User: The target is hypoxanthine phosphoribosyltransferase: MTLRVLIQAADVSRRVEQLAAEIADDFTGTAPVVIGILNGAAPFMMELLRCLPEAMTHQVFYDFVDATSYRGTESTGAVELTRPLTLSVTGRHVLVVDGIVDTGRTLAAVLEYVNQLKPARVSTCTLLDKFARRQVEVPIDYRGFEIDDLFVVGYGMDLDGRFRGFRHIAVIDSPAA

The starting design is a 63-residue minibinder: GEKLTPETQIVPHKVASPDPDDELNTVYLVAHITLDEDGNIVSFRAGFYRSASIDAVRRRLAQ

The two are predicted to dock like this:
Amino acid sequence: MTLRVLIQAADVSRRVEQLAAEIADDFTGTAPVVIGILNGAAPFMMELLRCLPEAMTHQVFYDFVDATSYRGTESTGAVELTRPLTLSVTGRHVLVVDGIVDTGRTLAAVLEYVNQLKPARVSTCTLLDKFARRQVEVPIDYRGFEIDDLFVVGYGMDLDGRFRGFRHIAVIDSPAA
Amino acid sequence: GEKLTPETQIVPHKVASPDPDDELNTVYLVAHITLDEDGNIVSFRAGFYRSASIDAVRRRLAQ
Repeated sequence: MTLRVLIQAADVSRRVEQLAAEIADDFTGTAPVVIGILNGAAPFMMELLRCLPEAMTHQVFYDFVDATSYRGTESTGAVELTRPLTLSVTGRHVLVVDGIVDTGRTLAAVLEYVNQLKPARVSTCTLLDKFARRQVEVPIDYRGFEIDDLFVVGYGMDLDGRFRGFRHIAVIDSPAA
Repeated sequence: GEKLTPETQIVPHKVASPDPDDELNTVYLVAHITLDEDGNIVSFRAGFYRSASIDAVRRRLAQ
């Protein structure tokens, strides 16, 4: 297993600051609920929230969902929510945050779950967009980086639970990947 | 005993990268939703089915 840096820590940090500014411009005054998709979104979402203008601190609420992907015998894949929301999102402005979007199945499932709860508005944010892997169209309103079909770790993304704490994004080269 | 109320919803989605050699360009998200006595969602599972029609998906689910 060989690790090589794909996106430097400083570049990730700068991009997260930029995304936070864009989100603040759009969400100031809306009292949004920001929803992270565990576990991969957690480092990204926490830094994103910390980069929001201090004046927004009392306006922003957050929660998490836990979503597990399965290979279905009768479908192209399945997603189950194993930790539903604890905050009400009815009538709220919602921002769904993921660490990486590849097939789109997890994000599509979470969006449908959130829509069942009748929010006023739903937007989406991802640190990494692996568009070459997309199977299901999903909206991505705020995008950190578009990356090729590479196996990445760091900034929340893992291999067997490892490397989530890197401040950078790294690629794992075969043969283990 | 159980007072849970299951329900199923079928939502069409577009295939993001249509294969020109494949006629199946719709993915149906089938949401299986379980509610508790108070109407809260306690279980949510989504399956993704490539199919030519929603009726074909409904027939498969009826089995």

How does it sit on the target?

Advisor: Every structure and binding effect here is predicted by computation, and none is measured. The binder lays three strands against the target. On strand 3, the backbones of Phe44, Ala46 and Phe48 hydrogen-bond to a target strand, at Leu81, Val79, Gly77 and Thr76. On strand 1 and the loop after it, Lys14 and Ala16 pair with the backbone of target Glu137 and Gln135. Between these edges, side chains including Leu29 and Ile33 of strand 2 meet a helical stretch of the target, from Arg105 to Leu117.

Each step makes one swap in the binder and is compared with the template, meaning the best design so far.

User: What does Phe44 to Ile do?

Advisor: It is predicted to be strongly deleterious. The Phe44 ring rests among target Leu81, Ala109, Glu112 and Tyr113, bridging strand and helix. With Ile, the binder cannot be placed reliably. A shorter, branched side chain probably cannot cover the same surface as a flat ring. The starting design remains the template.

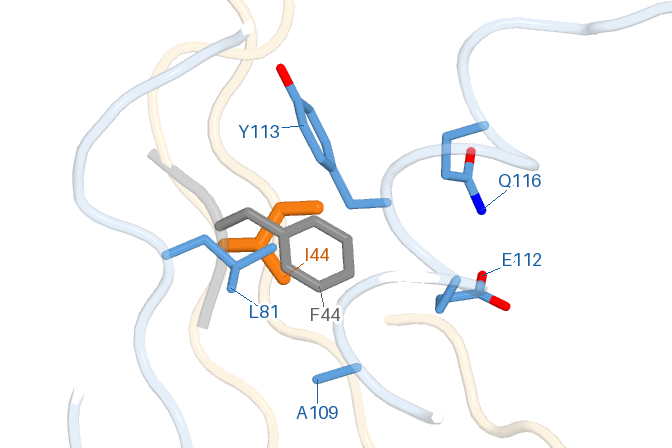
Phe44 to Ile, with the old side chain gray, the new one orange, and target residues including Leu81, Ala109 and Tyr113 blue. These views use one predicted model apiece and draw its polar contacts as dashes; the text follows the consensus of the predictions, so the two can differ.

User: And Val11 to Ile, on strand 1?

Advisor: This swap is expected to enhance affinity. Val11 only grazes target Glu112, whereas Ile, one carbon larger, settles against it. That extra reach may explain the gain, although binder Ile41 loses touch with target Leu117 and binder Arg60 loses its salt bridge to target Glu74. Ile11 joins the template.

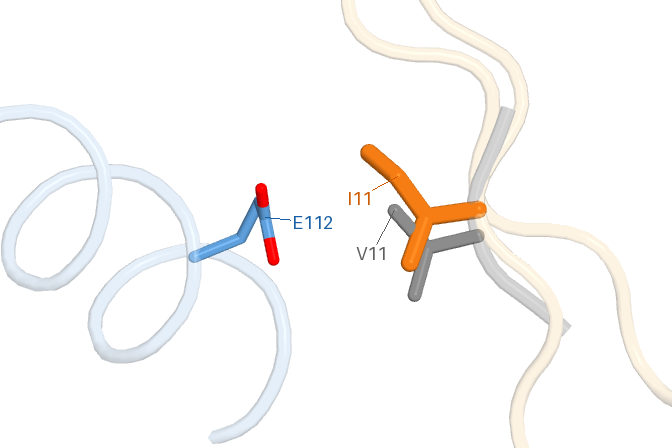
Val11 to Ile, beside target Glu112.

User: What about Ile41 to Ser?

Advisor: The variant is inferior by the score. From the loop before strand 3, Ile41 leans on target Tyr113 and Gln116, while Ser reaches only Tyr113. A small polar side chain likely buries less of this end of the helix, and Ile41 stays.

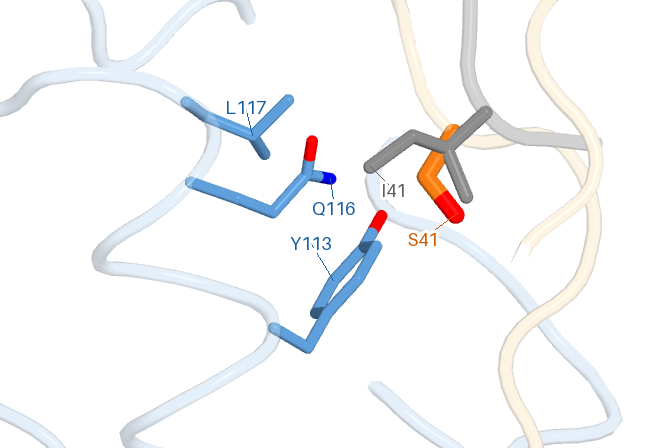
Ile41 to Ser, near target Tyr113, Gln116 and Leu117.

User: How does Phe48 to Gly fare?

Advisor: It is computed to be highly unfavorable. Phe48 lies against target Arg105, Ala108 and Val136, linking the helix to the neighboring loop. Gly removes the whole side chain and may also loosen strand 3. No dependable bound arrangement emerges, and the swap is dropped.

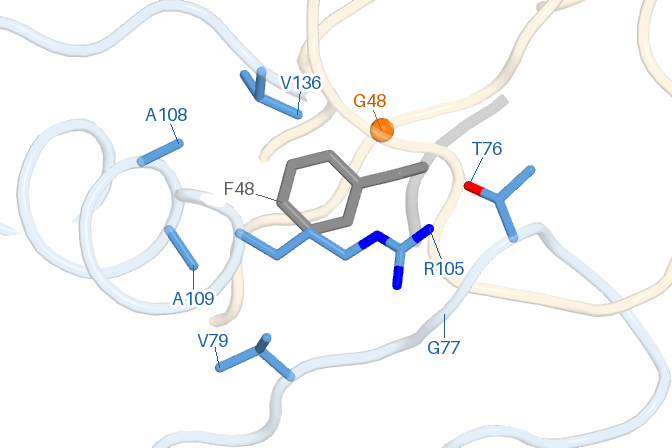
Phe48 to Gly, laid onto the template's pose, with target Arg105, Ala108 and Val136.

User: And Phe48 to Tyr?

Advisor: That is expected to reduce affinity sharply. Tyr keeps the ring and adds only a hydroxyl, yet the binder's placement becomes uncertain. The space by target Arg105, Ala108 and Val136 may offer that group neither room nor a hydrogen-bond partner. The template keeps Phe48.

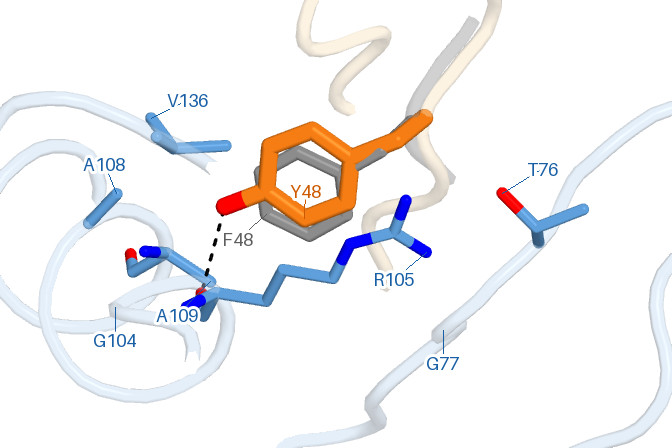
Phe48 to Tyr, among target Gly104, Arg105, Ala108 and Val136.

User: What happens with Leu35 to Arg, on strand 2?

Advisor: The result is superior by the score. Leu35 has no lasting contact with the target, but the long, polar Arg hydrogen-bonds to target Gln116. Elsewhere, binder Phe48 loses its backbone hydrogen bonds to target Thr76 and Gly77. The gain could come from the new bond or from a charged residue suiting this spot better than a hydrophobic one. Arg35 is carried forward alongside Ile11.

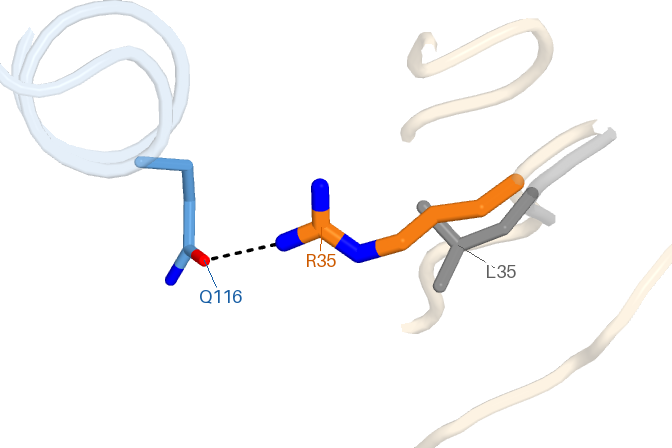
Leu35 to Arg, beside target Gln116.

User: What does Asp38 to Asn do?

Advisor: It is predicted to be neutral. Neither residue makes a stable target contact from this loop, which may be why removing the negative charge matters little. Binder Ala16 slips away from target Val136 at no evident cost. Asp38 stays.

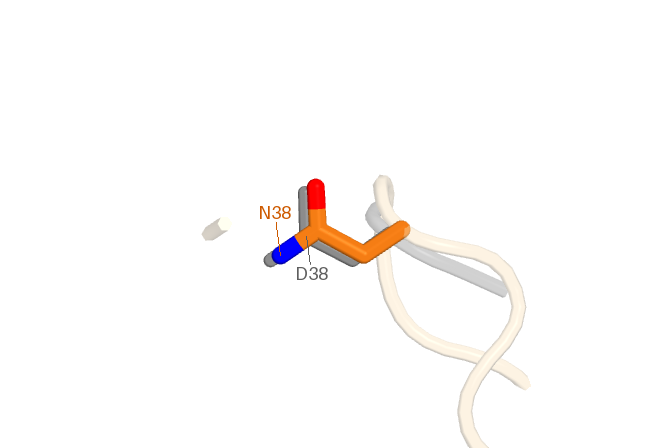
Asp38 to Asn, with no target residue close enough to draw.

User: How about Phe48 to Leu?

Advisor: This step is far inferior by the score. Leu still touches target Arg105 and Val136 but no longer reaches Ala108. Hydrophobic character alone seems insufficient here, and the length and flatness of the ring probably matter too. The template is unchanged.

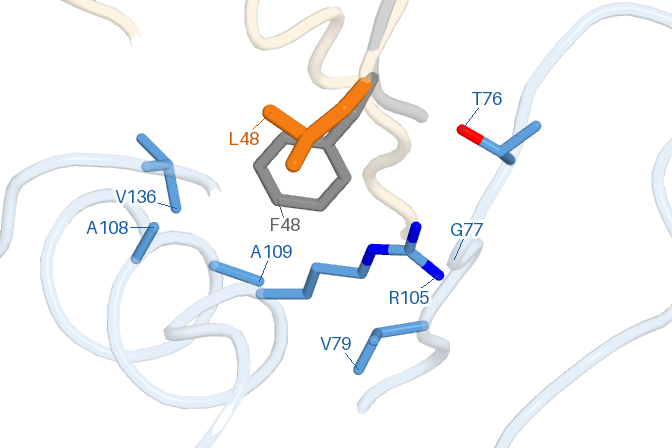
Phe48 to Leu, facing target Arg105, Ala108 and Val136.

User: And Phe48 to Asp?

Advisor: The swap is predicted to be severely deleterious. Asp forms a salt bridge with target Arg105 but gives up Ala108 and Val136. Binder Leu29 also loses target Ala108, and binder Ala46 loses target Ala109. A charge pair apparently cannot repay so much lost nonpolar packing, so Phe48 is retained.

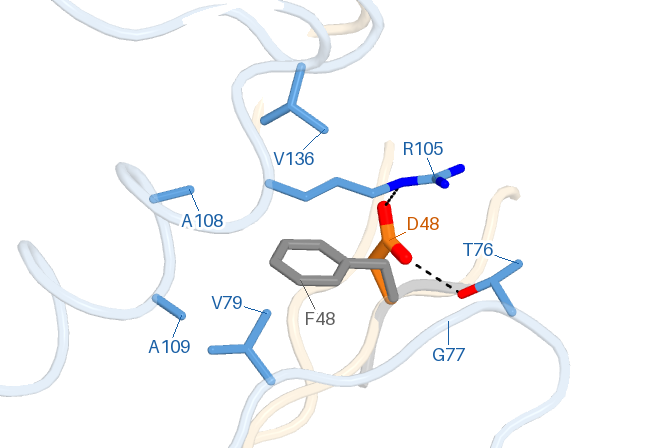
Phe48 to Asp, with target Arg105, Ala108, Ala109 and Val136.

User: What comes of Ala16 to Asn?

Advisor: It is expected to reduce affinity. Ala16 nestles against target Arg134, Gln135 and Val136, with a backbone hydrogen bond to Gln135. Asn loses all of this and merely brushes target Phe131, suggesting that a larger polar group keeps the two loops from closing up. Binder Phe48 regains a backbone bond to target Thr76, but the swap is not kept.

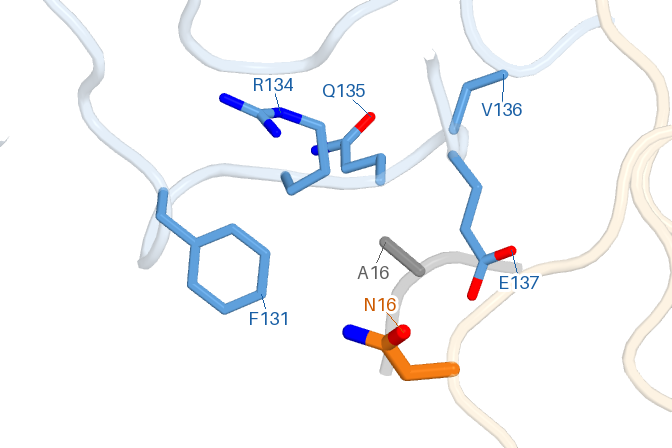
Ala16 to Asn, by target Phe131, Arg134, Gln135 and Val136.

User: And Lys14 to Arg?

Advisor: The two are level by the score. Arg preserves both the backbone pairing and the packing with target Glu137, and adds a salt bridge to it. Such bridges often yield little where water competes for the charges, which could be the case here. Lys14 remains.

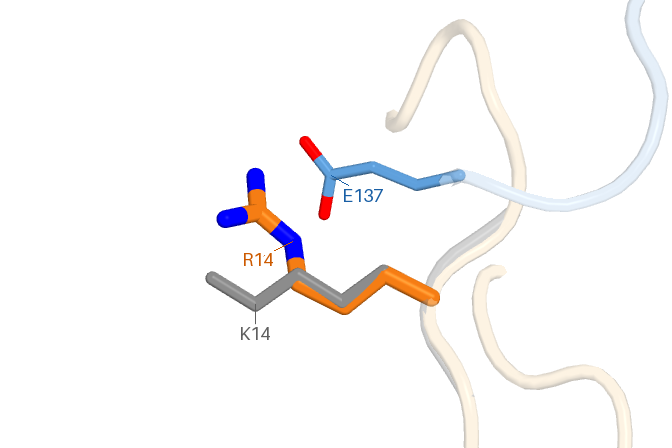
Lys14 to Arg, beside target Glu137.

User: What does Leu29 to Asn do?

Advisor: It is computed to be very unfavorable. Leu29 presses on Ala108 and Glu112 of the target helix. Asn is similar in size but polar, and leaves the binder without a trustworthy pose. Burying an amide against the methyl group of target Ala108 is plausibly costly. Leu29 stays.

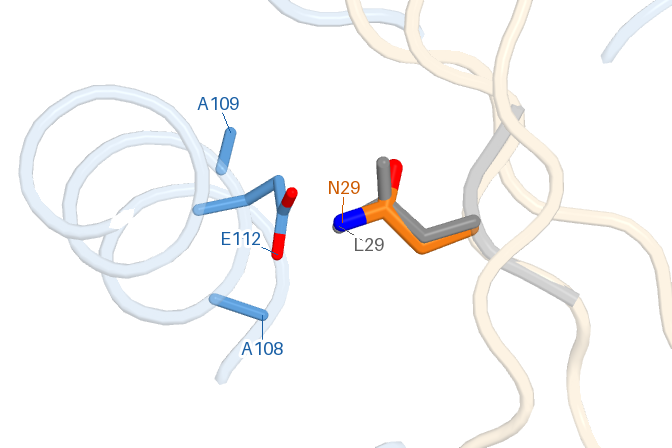
Leu29 to Asn, opposite target Ala108, Ala109 and Glu112.

User: How does Arg45 to His, on strand 3, turn out?

Advisor: Affinity is expected to stay about the same. In the template, Arg45 hydrogen-bonds to target Tyr70 and lies along both Tyr70 and Glu80. His holds only the Glu80 contact, while binder Phe48 recovers backbone bonds to target Thr76 and Gly77. These changes may offset each other, and Arg45 is kept.

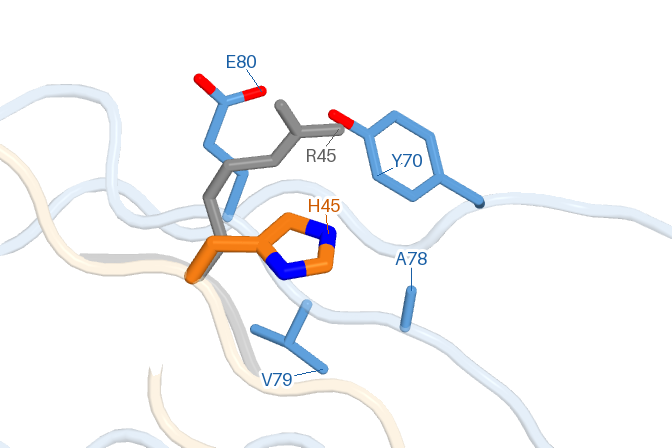
Arg45 to His, near target Tyr70 and Glu80.

User: What about Tyr49 to Gln?

Advisor: This one is computed to be unfavorable. Tyr49, on strand 3, rests against target Glu74, which Gln hardly reaches. The broad ring probably offers a better packing surface than a thin, flexible amide. Tyr49 stays in the template.

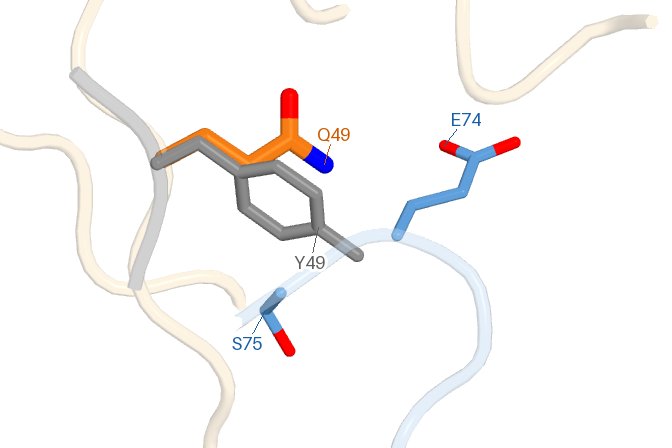
Tyr49 to Gln, next to target Glu74 and Ser75.

User: And Leu29 to Tyr?

Advisor: A large reduction in affinity is expected. Where Leu fits against target Ala108 and Glu112, Tyr gives no convincing complex. Its bulky ring may be too much for the gap between the binder's sheet and the target helix. The swap is set aside.

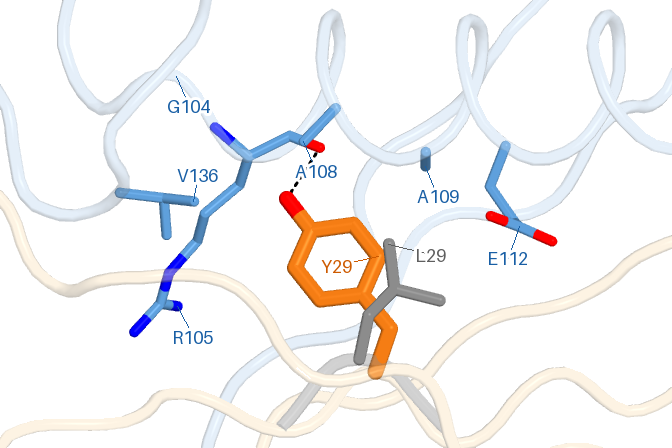
Leu29 to Tyr, among target Arg105, Ala108 and Glu112.

User: What happens with Ser17 to His?

Advisor: It is predicted to be beneficial. Ser17, in the loop after strand 1, has no persistent target contact. His hydrogen-bonds to the backbone of target Phe131 and lies against Phe131 and Arg134. Its ring supplies both a polar nitrogen and a flat face, which seems to outweigh binder Ala16 losing target Val136. His17 enters the template.

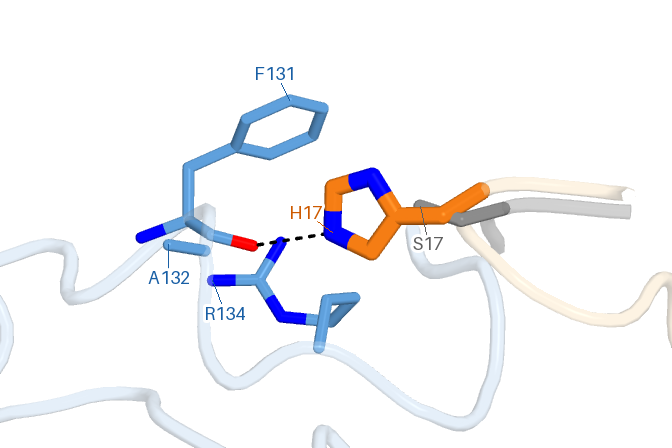
Ser17 to His, with target Phe131, Ala132 and Arg134.

User: How about Arg35 to Lys?

Advisor: The step is predicted to be neutral. Lys loses the hydrogen bond to target Gln116 and finds no regular partner in its place. That bond is therefore a doubtful explanation for the earlier gain over Leu. What Arg and Lys share, a long side chain with a positive charge, may matter more, though the contacts do not settle it. Arg35 stays.

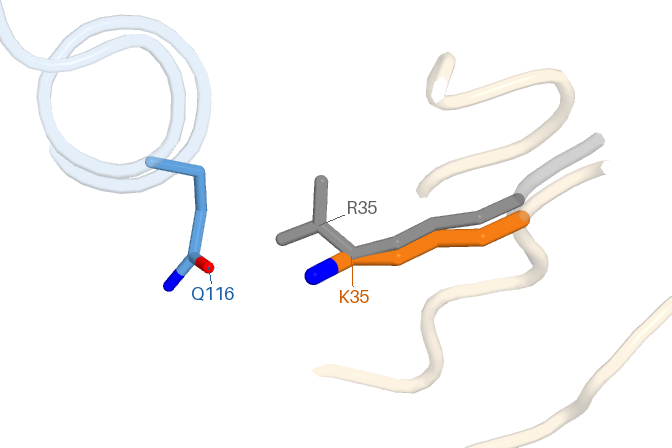
Arg35 to Lys, beside target Gln116.

User: And Phe44 to Gln?

Advisor: By the score, this variant is greatly inferior. Without the ring that sits among target Leu81, Ala109, Glu112 and Tyr113, the binder has no well-defined position. Since both polar Gln and hydrophobic Ile fall short, the site appears to need aromatic size and shape. Phe44 is retained.

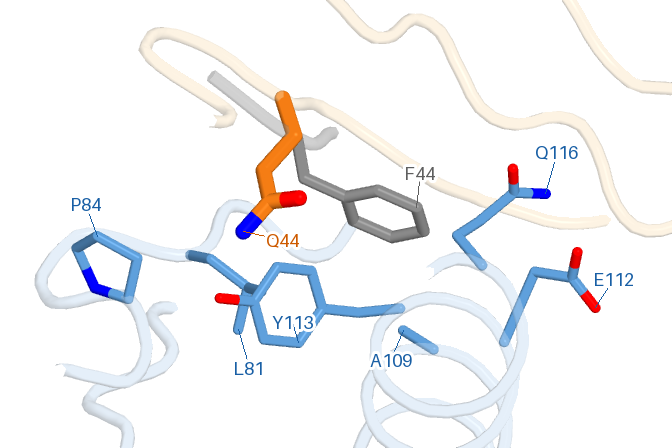
Phe44 to Gln, laid onto the template's pose, with target Leu81, Ala109, Glu112 and Tyr113.

User: What does Leu29 to Pro do?

Advisor: It is predicted to be strongly deleterious. Pro removes the side chain that meets target Ala108 and Glu112, and no reliable binding geometry results. It also lacks a backbone NH and restricts the chain's angles, so it likely distorts strand 2. Leu29 remains.

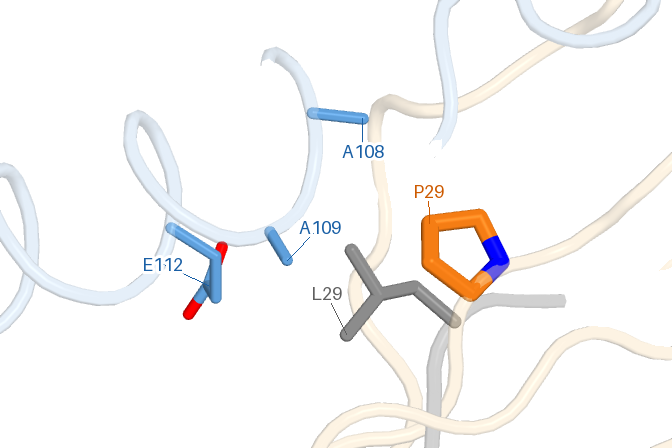
Leu29 to Pro, opposite target Ala108, Ala109 and Glu112.

User: Which design is best overall?

Advisor: It is the template carrying Val11 to Ile, Ser17 to His and Leu35 to Arg: GEKLTPETQIIPHKVAHPDPDDELNTVYLVAHITRDEDGNIVSFRAGFYRSASIDAVRRRLAQ

It is far superior to the start by the score, and its interface is predicted with confidence. In this model, binder Phe48 again has its backbone bonds to target Thr76 and Gly77, and binder Ile41 again reaches target Leu117.

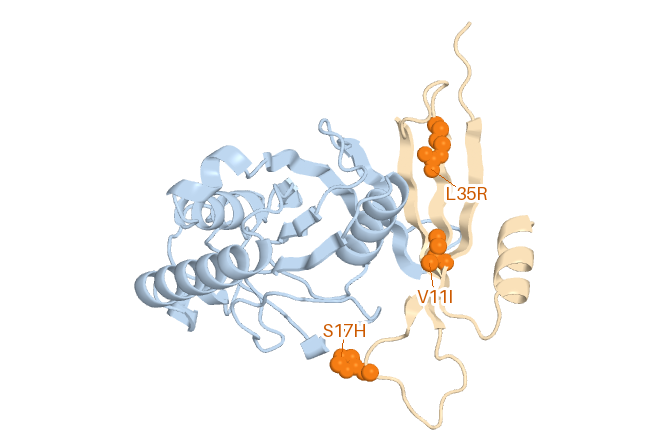
The whole final complex, with the target pale blue, the binder pale orange, and the side chains that differ from the start as orange spheres.

User: So what does this target want from a binder?

Advisor: The predictions favor a sheet that pairs backbone to backbone with the target's Thr76 to Leu81 strand and its Gln135 to Glu137 loop, while closely fitted hydrophobic side chains cover the helix. Binder Phe44, Phe48 and Leu29 carry that core, with plain phenyl rings preferred at the first two and a medium aliphatic chain at the third. Every replacement tried there is computed to be highly unfavorable.

Around the core, they favor Ile at binder positions 11 and 41, a small Ala at 16, His at 17 to meet target Phe131, Arg or Lys at 35, and the Tyr ring at 49. Positions 14, 38 and 45 tolerate the swaps tried. They weigh against shrinking, enlarging or adding polarity to the core, against Pro at position 29, and against trading nonpolar packing for a salt bridge.